The binder, a 122-residue nanobody, covers a patch of helices and adjoining loops on a HEPN domain-containing protein from Chloroflexota, shown here as what may be a single domain. All structures and binding effects are computed estimates that only experiment could confirm.

Target sequence: MNSRHTWQQEYQSEIEHAELARLNGNAGMARVCARRAAGIVIGEYLARHGYSKLTHSAYDRIALFNRLPEVDQGLKIIAQHFLLKVNKNHEFAQDLDLIKDAQILKKTLLTNEN

Starting nanobody, numbered sequentially along the chain: QVQLQESGGGLVQAGGSLRLSCAVSGSTSRIDALGWYRQAPGKQREFVASIERSGTTLYRDSVKGRFTISRDNAKNTVYLQMNSLKPEDTAVYYCNATEVVNALLFEYKNYWGQGTQVTVSS

The two are predicted to dock like this:
Amino acid sequence: MNSRHTWQQEYQSEIEHAELARLNGNAGMARVCARRAAGIVIGEYLARHGYSKLTHSAYDRIALFNRLPEVDQGLKIIAQHFLLKVNKNHEFAQDLDLIKDAQILKKTLLTNEN
Amino acid sequence: QVQLQESGGGLVQAGGSLRLSCAVSGSTSRIDALGWYRQAPGKQREFVASIERSGTTLYRDSVKGRFTISRDNAKNTVYLQMNSLKPEDTAVYYCNATEVVNALLFEYKNYWGQGTQVTVSS
């Protein structure tokens, strides 16, 4: 009965895809995959905290997360990185690592998952 | 500044109904969402329901189908109709307002009411 995908398996797949895209110079795909990974983590967090079923959109889940009053401000700042628009030359004013950001969210939000 | 005043709490038997009201006053033009949270003794405050400016609603799974959030645009008042109440719904219910500080950066500020007690006897 463990043939089903879990959020952990889906998360890991998106992280691996993001890493491969980054290695291949595809920053856009790396960003998309990292956002999907963050959306998986936040979706699991929301489910554990009793929110009704939400959309499949990672963007919408992350936007909702940032609106929630019970969420720590430091985590909201990290989550904001996935919602920022960029262009290839300078819209990311800081050197952001979205893959690392998704990993921080997973570790912090789902620590008691095991 | 936004002020929130809850009313409508009380004691009710299981299976009964209550309607909570939250009057919102002050500088309300940037309020993006209104909602309800609850806190039972010895537990963390938990989400119950919200309604966005767009009309989109969101519910806690355990209350979906029993509770209904609505708003009165003319009065800046949000309501929580609570039907089929259970003893586990016993809590202090808090009204919450979410103000948009910077929409492009997804920055919000939250305001809270004083709370109204709901007690559901078995």
């Amino acid at each position: 009965m463990n043939s089903r995908h879990t959020w952990q398996q889906e998360y890991q797949s998106e992280i691996e895809h993001a890493e491969l895209a980054r290695l291949n110079g595809n920053a856009g795909m790396a960003r998309v995959c990292a956002r999907r990974a963050a959306g998986i983590v936040i979706g699991e967090y929301l489910a554990r905290h009793g929110y009704s079923k939400l959309t499949h959109s990672a963007y919408d889940r992350i936007a909702l997360f940032n609106r929630l009053p019970e969420v720590d401000q430091g985590l909201k700042i990290i989550a904001q990185h996935f919602l920022l628009k960029v262009n290839k030359n300078h819209e990311f004013a800081q050197d952001l690592d979205l893959i690392k950001d998704a990993q921080i969210l997973k570790k912090t939000l789902l620590t008691n998952e095991n | 500044q936004v002020q929130l005043q809850e009313s409508g709490g009380g004691l009710v038997q299981a299976g009964g109904s209550l309607r909570l009201s939250c009057a919102v006053s002050g500088s309300t033009s940037r309020i993006d969402a209104l909602g309800w949270y609850r806190q039972a003794p010895g537990k963390q405050r938990e989400f119950v329901a919200s309604i966005e400016r767009s009309g989109t609603t969101l519910y806690r799974d355990s209350v979906k189908g029993r509770f209904t959030i609505s708003r009165d645009n003319a009065k800046n008042t949000v309501y929580l109709q609570m039907n089929s109440l259970k003893p586990e719904d016993t809590a202090v219910y808090y009204c919450n307002a979410t103000e948009v500080v910077n929409a492009l950066l997804f920055e919000y500020k939250n305001y809270w009411g004083q709370g109204t007690q709901v007690t559901v006897s078995s």

At the start, binder Tyr59, Arg60 and Asp61 hydrogen-bond to the target's His49–Ser52 stretch, while binder Phe47 and Leu58 rest against target Tyr51. Binder Glu52, in CDR2, forms a salt bridge with target Arg67. Framework residues Tyr37 and Trp112 meet target Pro69, and CDR3 reaches across to target Gln80 and Leu83. All replacements below are in the binder.

The first mutant combines Leu105Pro and Tyr108Lys in CDR3. The Leu105 backbone hydrogen-bonds to target Gln80, and Tyr108 packs against target Asn66 and Arg67. Against the starting design, the pair likely loses heavily on binding. No reliable complex emerges. Proline may distort the loop, and lysine puts a positive charge beside the target's arginine.

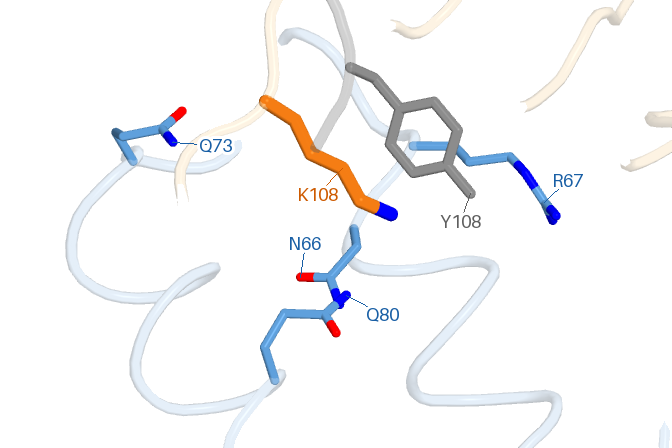
Tyr108Lys near target Asn66 and Arg67, with the old side chain gray, the new one orange and target residues blue. These views use one predicted model apiece and draw its polar contacts as dashes; a bond that most other predictions lack is treated as absent in the text.

The next mutant carries Thr98Val and Phe106Tyr, both in CDR3. Thr98 grazes target Arg67, and Phe106 lies against target Tyr59 and Leu83. Taken together, the replacements appear binding-neutral in the model and are not kept. Val98 packs on Arg67, while Tyr106 retains Leu83 but loses target Tyr59. Both roughly preserve shape, and the gain and loss may cancel.

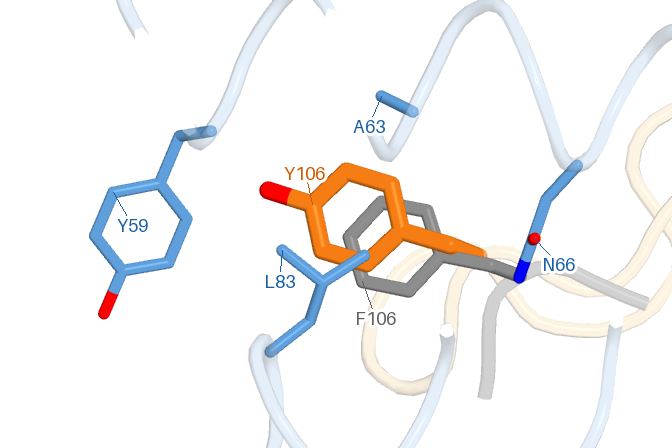
Phe106Tyr among target Tyr59, Ala63, Asn66 and Leu83.

Glu52Trp and Tyr59His in CDR2 come with Glu107Gln in CDR3. Glu52 pairs with target Arg67, binder Tyr59 bonds through its backbone to target Ser52, and Glu107 brushes target Gln80. Relative to the best design so far, this is predicted to be a much poorer binder. Its placement is uncertain, but trading a salt bridge for a bulky neutral ring is a plausible cause.

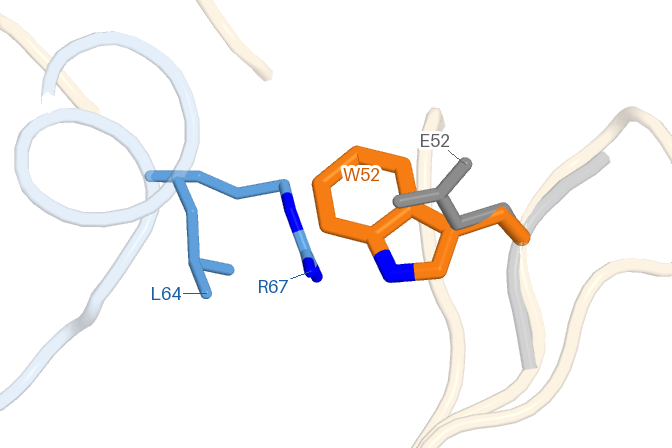
Glu52Trp, overlaid on the earlier pose, near target Leu64 and Arg67.

Ala33Asp in CDR1 accompanies Tyr108Asp and Asn110Val in CDR3. Ala33 lightly contacts target Arg67, Tyr108 covers target Asn66 and Arg67, and Asn110 sits against target Pro69. Per the model, the combination probably impairs recognition severely. No dependable pose results. Although acids could complement the arginine, aspartate may be a poor substitute for tyrosine's broad packing surface.

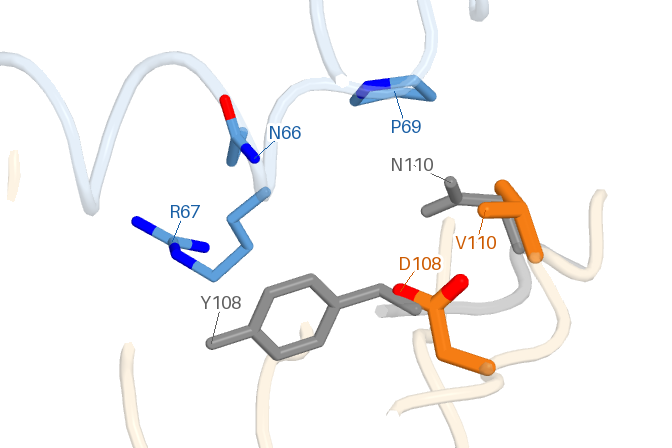
Tyr108Asp and Asn110Val, overlaid on the earlier pose, near target Asn66, Arg67 and Pro69.

Leu105Asn, Phe106Glu and Glu107Arg alter consecutive CDR3 residues, the middle one packing on target Tyr59 and Leu83 and its neighbors touching target Gln80. With these replacements, the binder is expected to bind far less tightly. The interface is unresolved. A carboxylate probably suits the largely nonpolar site around Leu83 poorly.

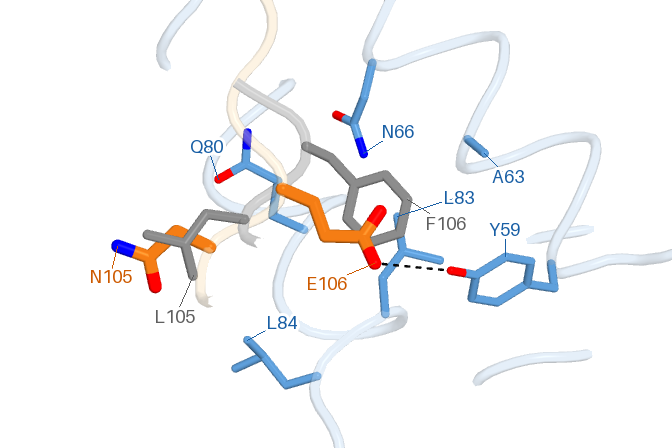
Phe106Glu and Leu105Asn near target Tyr59, Gln80, Leu83 and Leu84.

Thr98Ile and Leu105Phe change a residue at the edge of target Arg67 and the one whose backbone bonds to target Gln80. The pair sharply compromises predicted affinity. No convincing arrangement is found. Both side chains grow, so crowding is possible, but the original contacts do not explain the loss.

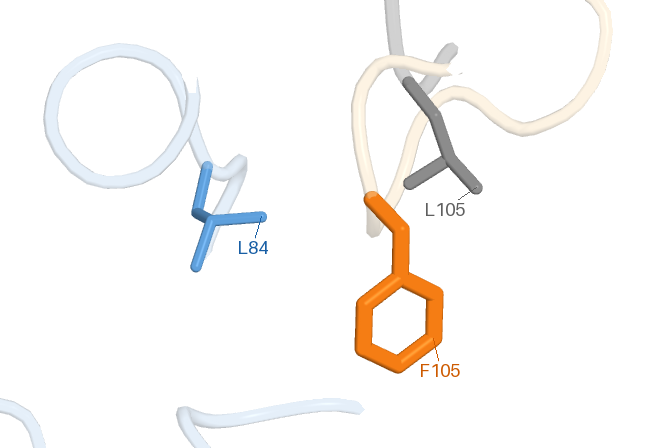
Leu105Phe beside target Leu84.

Tyr108Arg and Asn110Ala replace the ring lying on target Asn66 and Arg67 and the amide against target Pro69. Against the best design so far, this mutant likely loses by a wide margin in predicted binding. It has no settled pose. Arg108 may repel Arg67, and alanine offers the proline less surface.

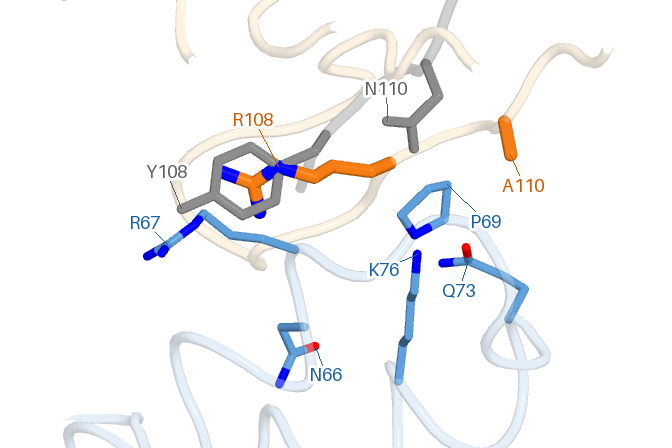
Tyr108Arg and Asn110Ala near target Asn66, Arg67 and Pro69.

Asp32Tyr in CDR1 is paired with Asn110Arg. Asp32 skims target Arg67, and Asn110 meets target Pro69. Together they appear to disfavor binding strongly in the model. The binder cannot be placed reliably. Removing an acid and adding a base near Arg67 may worsen the charge balance.

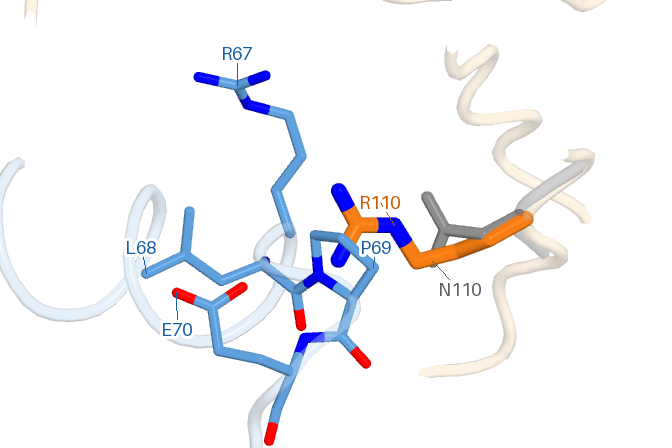
Asn110Arg, overlaid on the earlier pose, beside target Arg67 through Glu70.

Leu58Lys and Leu105Arg affect CDR2 and CDR3, respectively. Leu58 nestles among target Tyr51, Leu54 and Leu64, and Leu105 bonds to target Gln80. The replacements are predicted to make a far poorer binder than the best design so far. No trustworthy contacts emerge, though burying lysine's charge in that hydrophobic cluster would probably be costly.

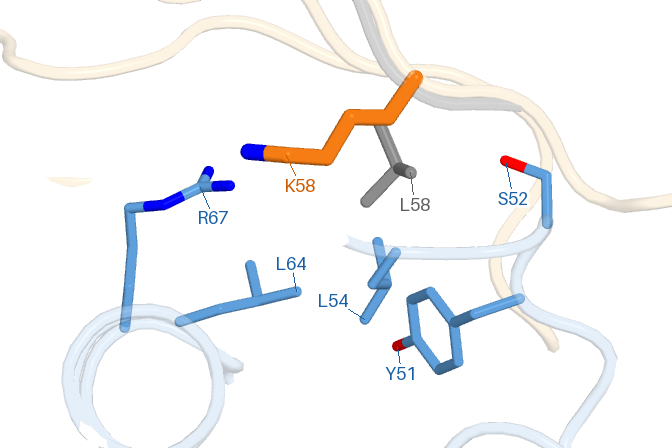
Leu58Lys, overlaid on the earlier pose, near target Tyr51, Leu54 and Leu64.

Ser50Gly in CDR2 comes with Phe106His. Ser50 has no persistent target contact, whereas Phe106 packs on target Tyr59 and Leu83. Per the model, recognition probably suffers greatly. The pose is undetermined. Glycine might loosen the strand leading into CDR2, but its effect cannot be separated from histidine's here.

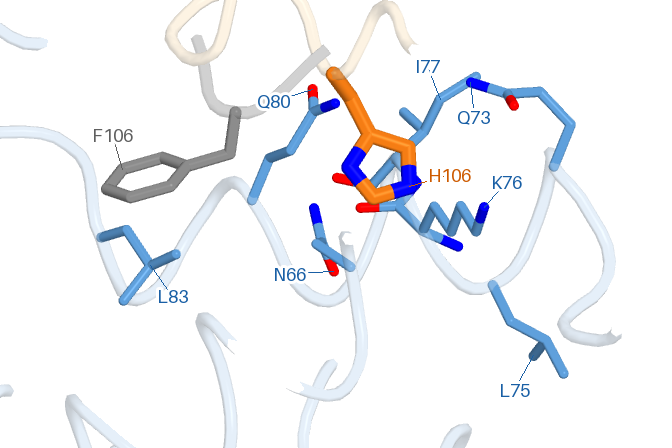
Phe106His, overlaid on the earlier pose, near target Asn66, Gln80 and Leu83.

Ser50Gly appears again with Leu105Arg and Phe106Leu. Ser50 makes no lasting contact, Leu105 bonds to target Gln80, and Phe106 meets target Tyr59 and Leu83. The mutant is expected to bind much less tightly. No clear complex forms in the model. Leucine is hydrophobic but lacks a flat ring, which may add to any cost of the other replacements.

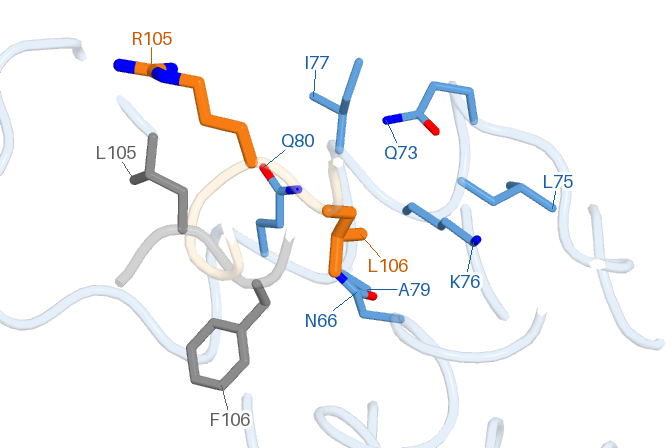
Phe106Leu and Leu105Arg, overlaid on the earlier pose, near target Asn66, Lys76 and Gln80.

Leu105Ile and Glu107Pro change the CDR3 residues that respectively bond to and graze target Gln80. They greatly reduce predicted affinity. The docking is uncertain. A β-branched residue and a proline both restrict the backbone, perhaps misplacing Phe106 between them.

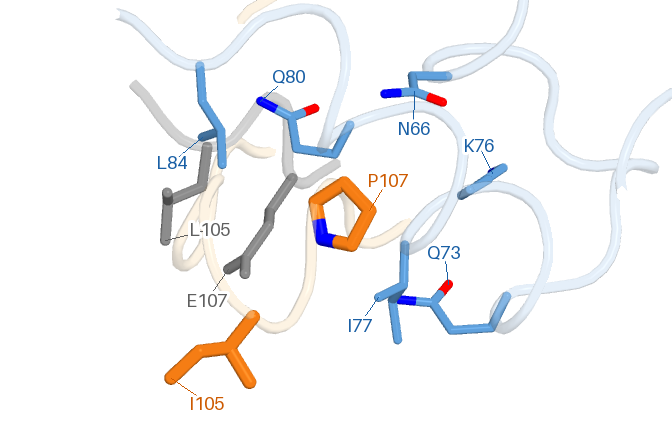
Glu107Pro and Leu105Ile near target Lys76, Gln80 and Leu84.

Leu58Ile joins Asn96Glu and Asn110Ser. Leu58 contacts target Tyr51, Leu54 and Leu64, while Asn96, at the base of CDR3, brushes the target Pro69 that Asn110 packs against. Against the best design so far, the mutant likely loses badly on binding. No credible pose remains. Altered branching may spoil the hydrophobic fit, or a new charge and a shorter side chain may suit Pro69 poorly.

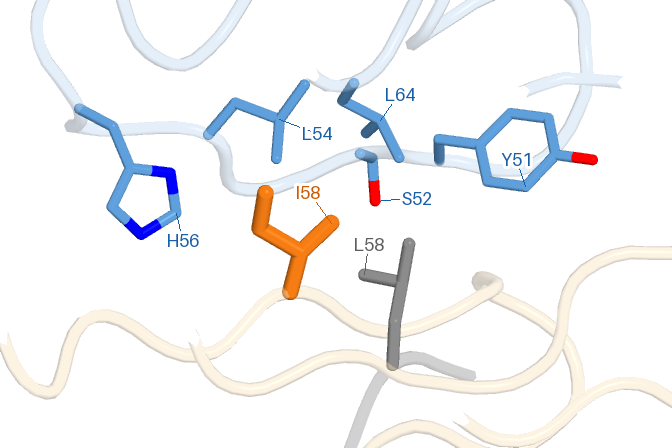
Leu58Ile among target Tyr51, Leu54 and Leu64.

Tyr59Ile and Asn96Asp replace the binder residue bonded to target Ser52 and the one skimming target Pro69. Taken together, they appear to disfavor binding in the model, though less severely than the preceding mutant. The pose is again unreliable. Isoleucine could make the same backbone bonds, so those contacts do not explain the result.

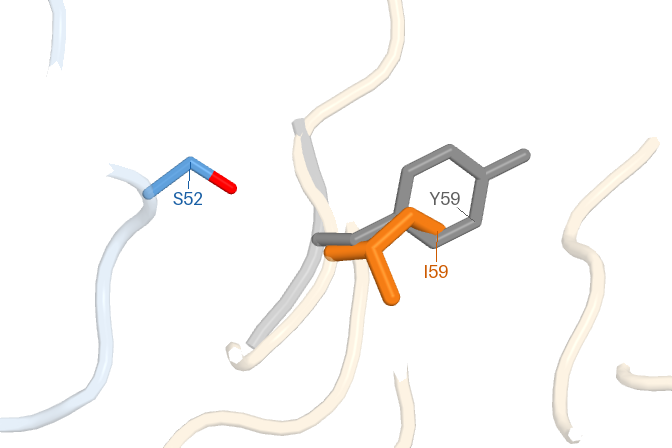
Binder Tyr59Ile beside target Ser52.

Ser50Ile, Thr98Arg and Phe106Leu form the next mutant. Ser50 has no stable partner, Thr98 grazes target Arg67, and Phe106 rests on target Tyr59 and Leu83. Relative to the best design so far, it is predicted to be a much poorer binder. Its contacts cannot be assigned. A long cation next to Arg67 and the missing ring are both plausible liabilities.

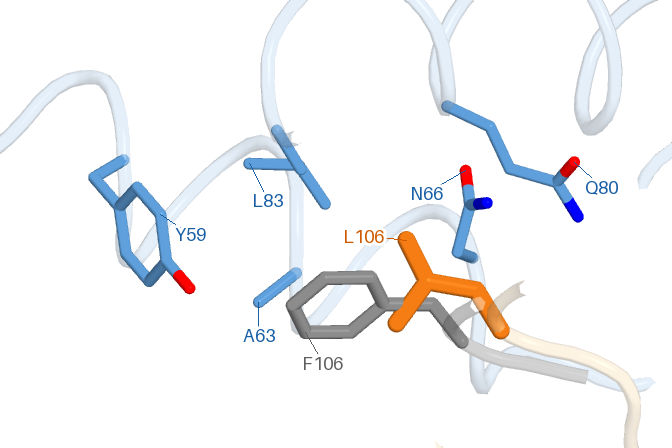
Phe106Leu, overlaid on the earlier pose, near target Tyr59, Ala63 and Leu83.

Ser50Gly and Asn96Asp are combined with Tyr108His. Ser50 lacks a steady contact, Asn96 lightly touches target Pro69, and Tyr108 lies on target Asn66 and Arg67. Per the model, recognition is probably badly impaired. No firm pose is obtained. The smaller ring may cover Arg67 less well, although both accompanying replacements also occur in other weakened mutants.

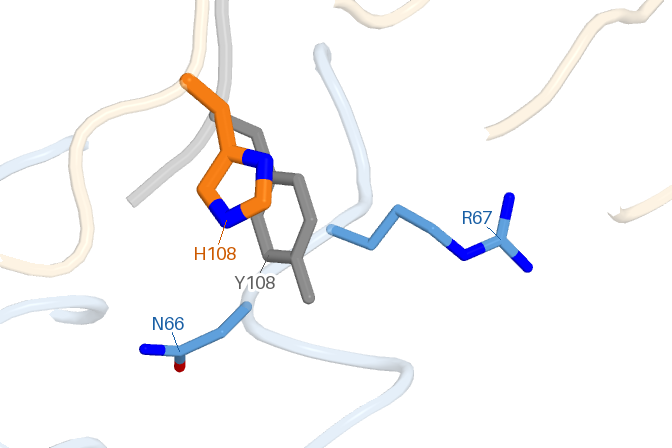
Tyr108His, overlaid on the earlier pose, beside target Asn66 and Arg67.

Asp32Glu, Thr98Ala and Glu107Ile alter peripheral contacts: Asp32 and Thr98 graze target Arg67, and Glu107 grazes target Gln80. With these replacements, the binder is expected to bind more tightly, and all three are carried forward. Ala98 now packs on Arg67, while Glu32 and Ile107 remain marginal. Phe106 gains packing on target Ile62 and Asn66 and a backbone hydrogen bond to Asn66. Binder Arg60 loses its packing on target Gly50, and Leu105 its bond to Gln80. CDR3 may settle into a better fit, but no single replacement can be credited.

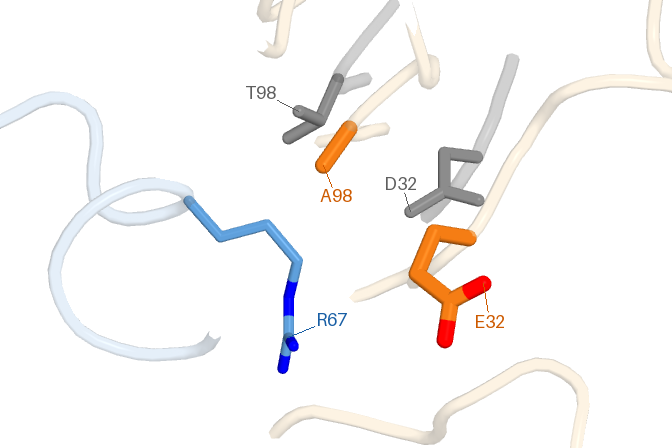
Thr98Ala and Asp32Glu beside target Arg67.

On this background come Leu58Phe, Ala98Pro and Leu104Thr. Leu58 here packs on target Leu64, Ala98 on target Arg67, and Leu104, in CDR3, just reaches target Leu83. The combination severely compromises predicted affinity and is dropped. The binder has no well-defined placement. Phenylalanine may overfill the space by Leu64, and proline may disturb the base of CDR3.

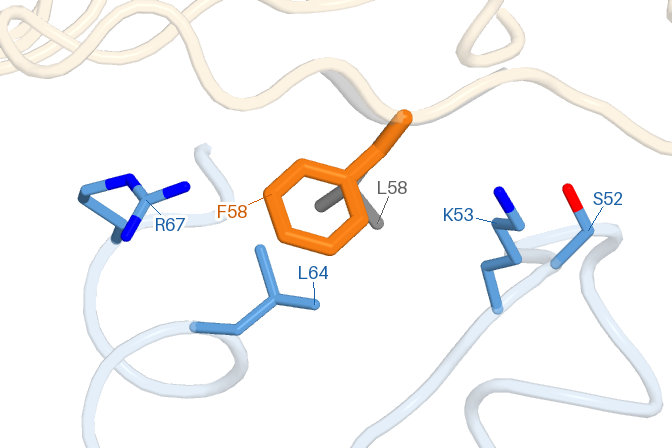
Leu58Phe, overlaid on the earlier pose, near target Ser52, Leu64 and Arg67.

Phe106His is paired with Asn110His. In the best design so far, Phe106 packs on target Tyr59, Ile62, Ala63, Asn66 and Leu83 and bonds through its backbone to Asn66. Asn110 packs on target Pro69 and bonds to the target Arg67 backbone. Against that design, the pair likely wins on binding and is kept. His106 has a narrower footprint, retaining Leu83 and hydrogen-bonding to target Tyr59, while His110 preserves the asparagine's contacts. Elsewhere, Leu58 regains target Tyr51, Arg60 target Gly50, and Leu105 its bond to Gln80. Imidazole's mix of flat surface and polarity may suit both sites. The earlier loss with Phe106His could therefore reflect Ser50Gly or the different background.

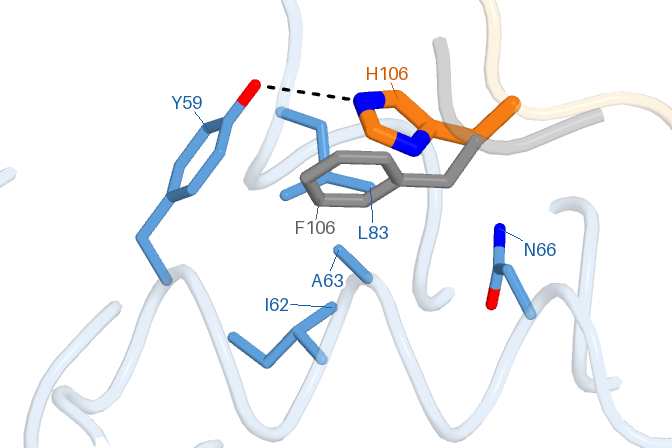
Phe106His among target Tyr59, Ile62, Ala63, Asn66 and Leu83.

The best design overall carries Asp32Glu, Thr98Ala, Phe106His, Glu107Ile and Asn110His. It is predicted to bind far better than the start, with moderate confidence in the modelled interface.

Final sequence: QVQLQESGGGLVQAGGSLRLSCAVSGSTSRIEALGWYRQAPGKQREFVASIERSGTTLYRDSVKGRFTISRDNAKNTVYLQMNSLKPEDTAVYYCNAAEVVNALLHIYKHYWGQGTQVTVSS

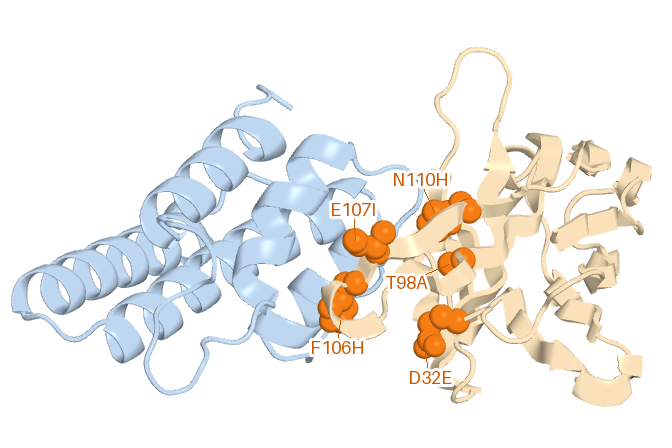
The final complex, with the target pale blue, the binder pale orange and side chains that differ from the start as orange spheres.

The predictions favor a binder that surrounds target Arg67 with an acid at position 52, tyrosine at 108 and small residues at 33 and 98. They favor leucine at 58 against target Tyr51, Leu54 and Leu64, with binder residues 59–61 hydrogen-bonding along the adjacent loop. Position 106 appears to want a ring against target Leu83, with histidine also able to bond to target Tyr59. Target Pro69 is covered by binder Tyr37, Trp112 and a side chain at 110 that can also bond to the Arg67 backbone, such as histidine or asparagine.

The predictions favor keeping Ser50 and Leu105, since every mutant changing either fares much worse. They argue against positive charge near Arg67, charged residues at the hydrophobic contacts, prolines in CDR3 and acids at 96. Because every mutant combines replacements, these preferences for individual positions remain inferences.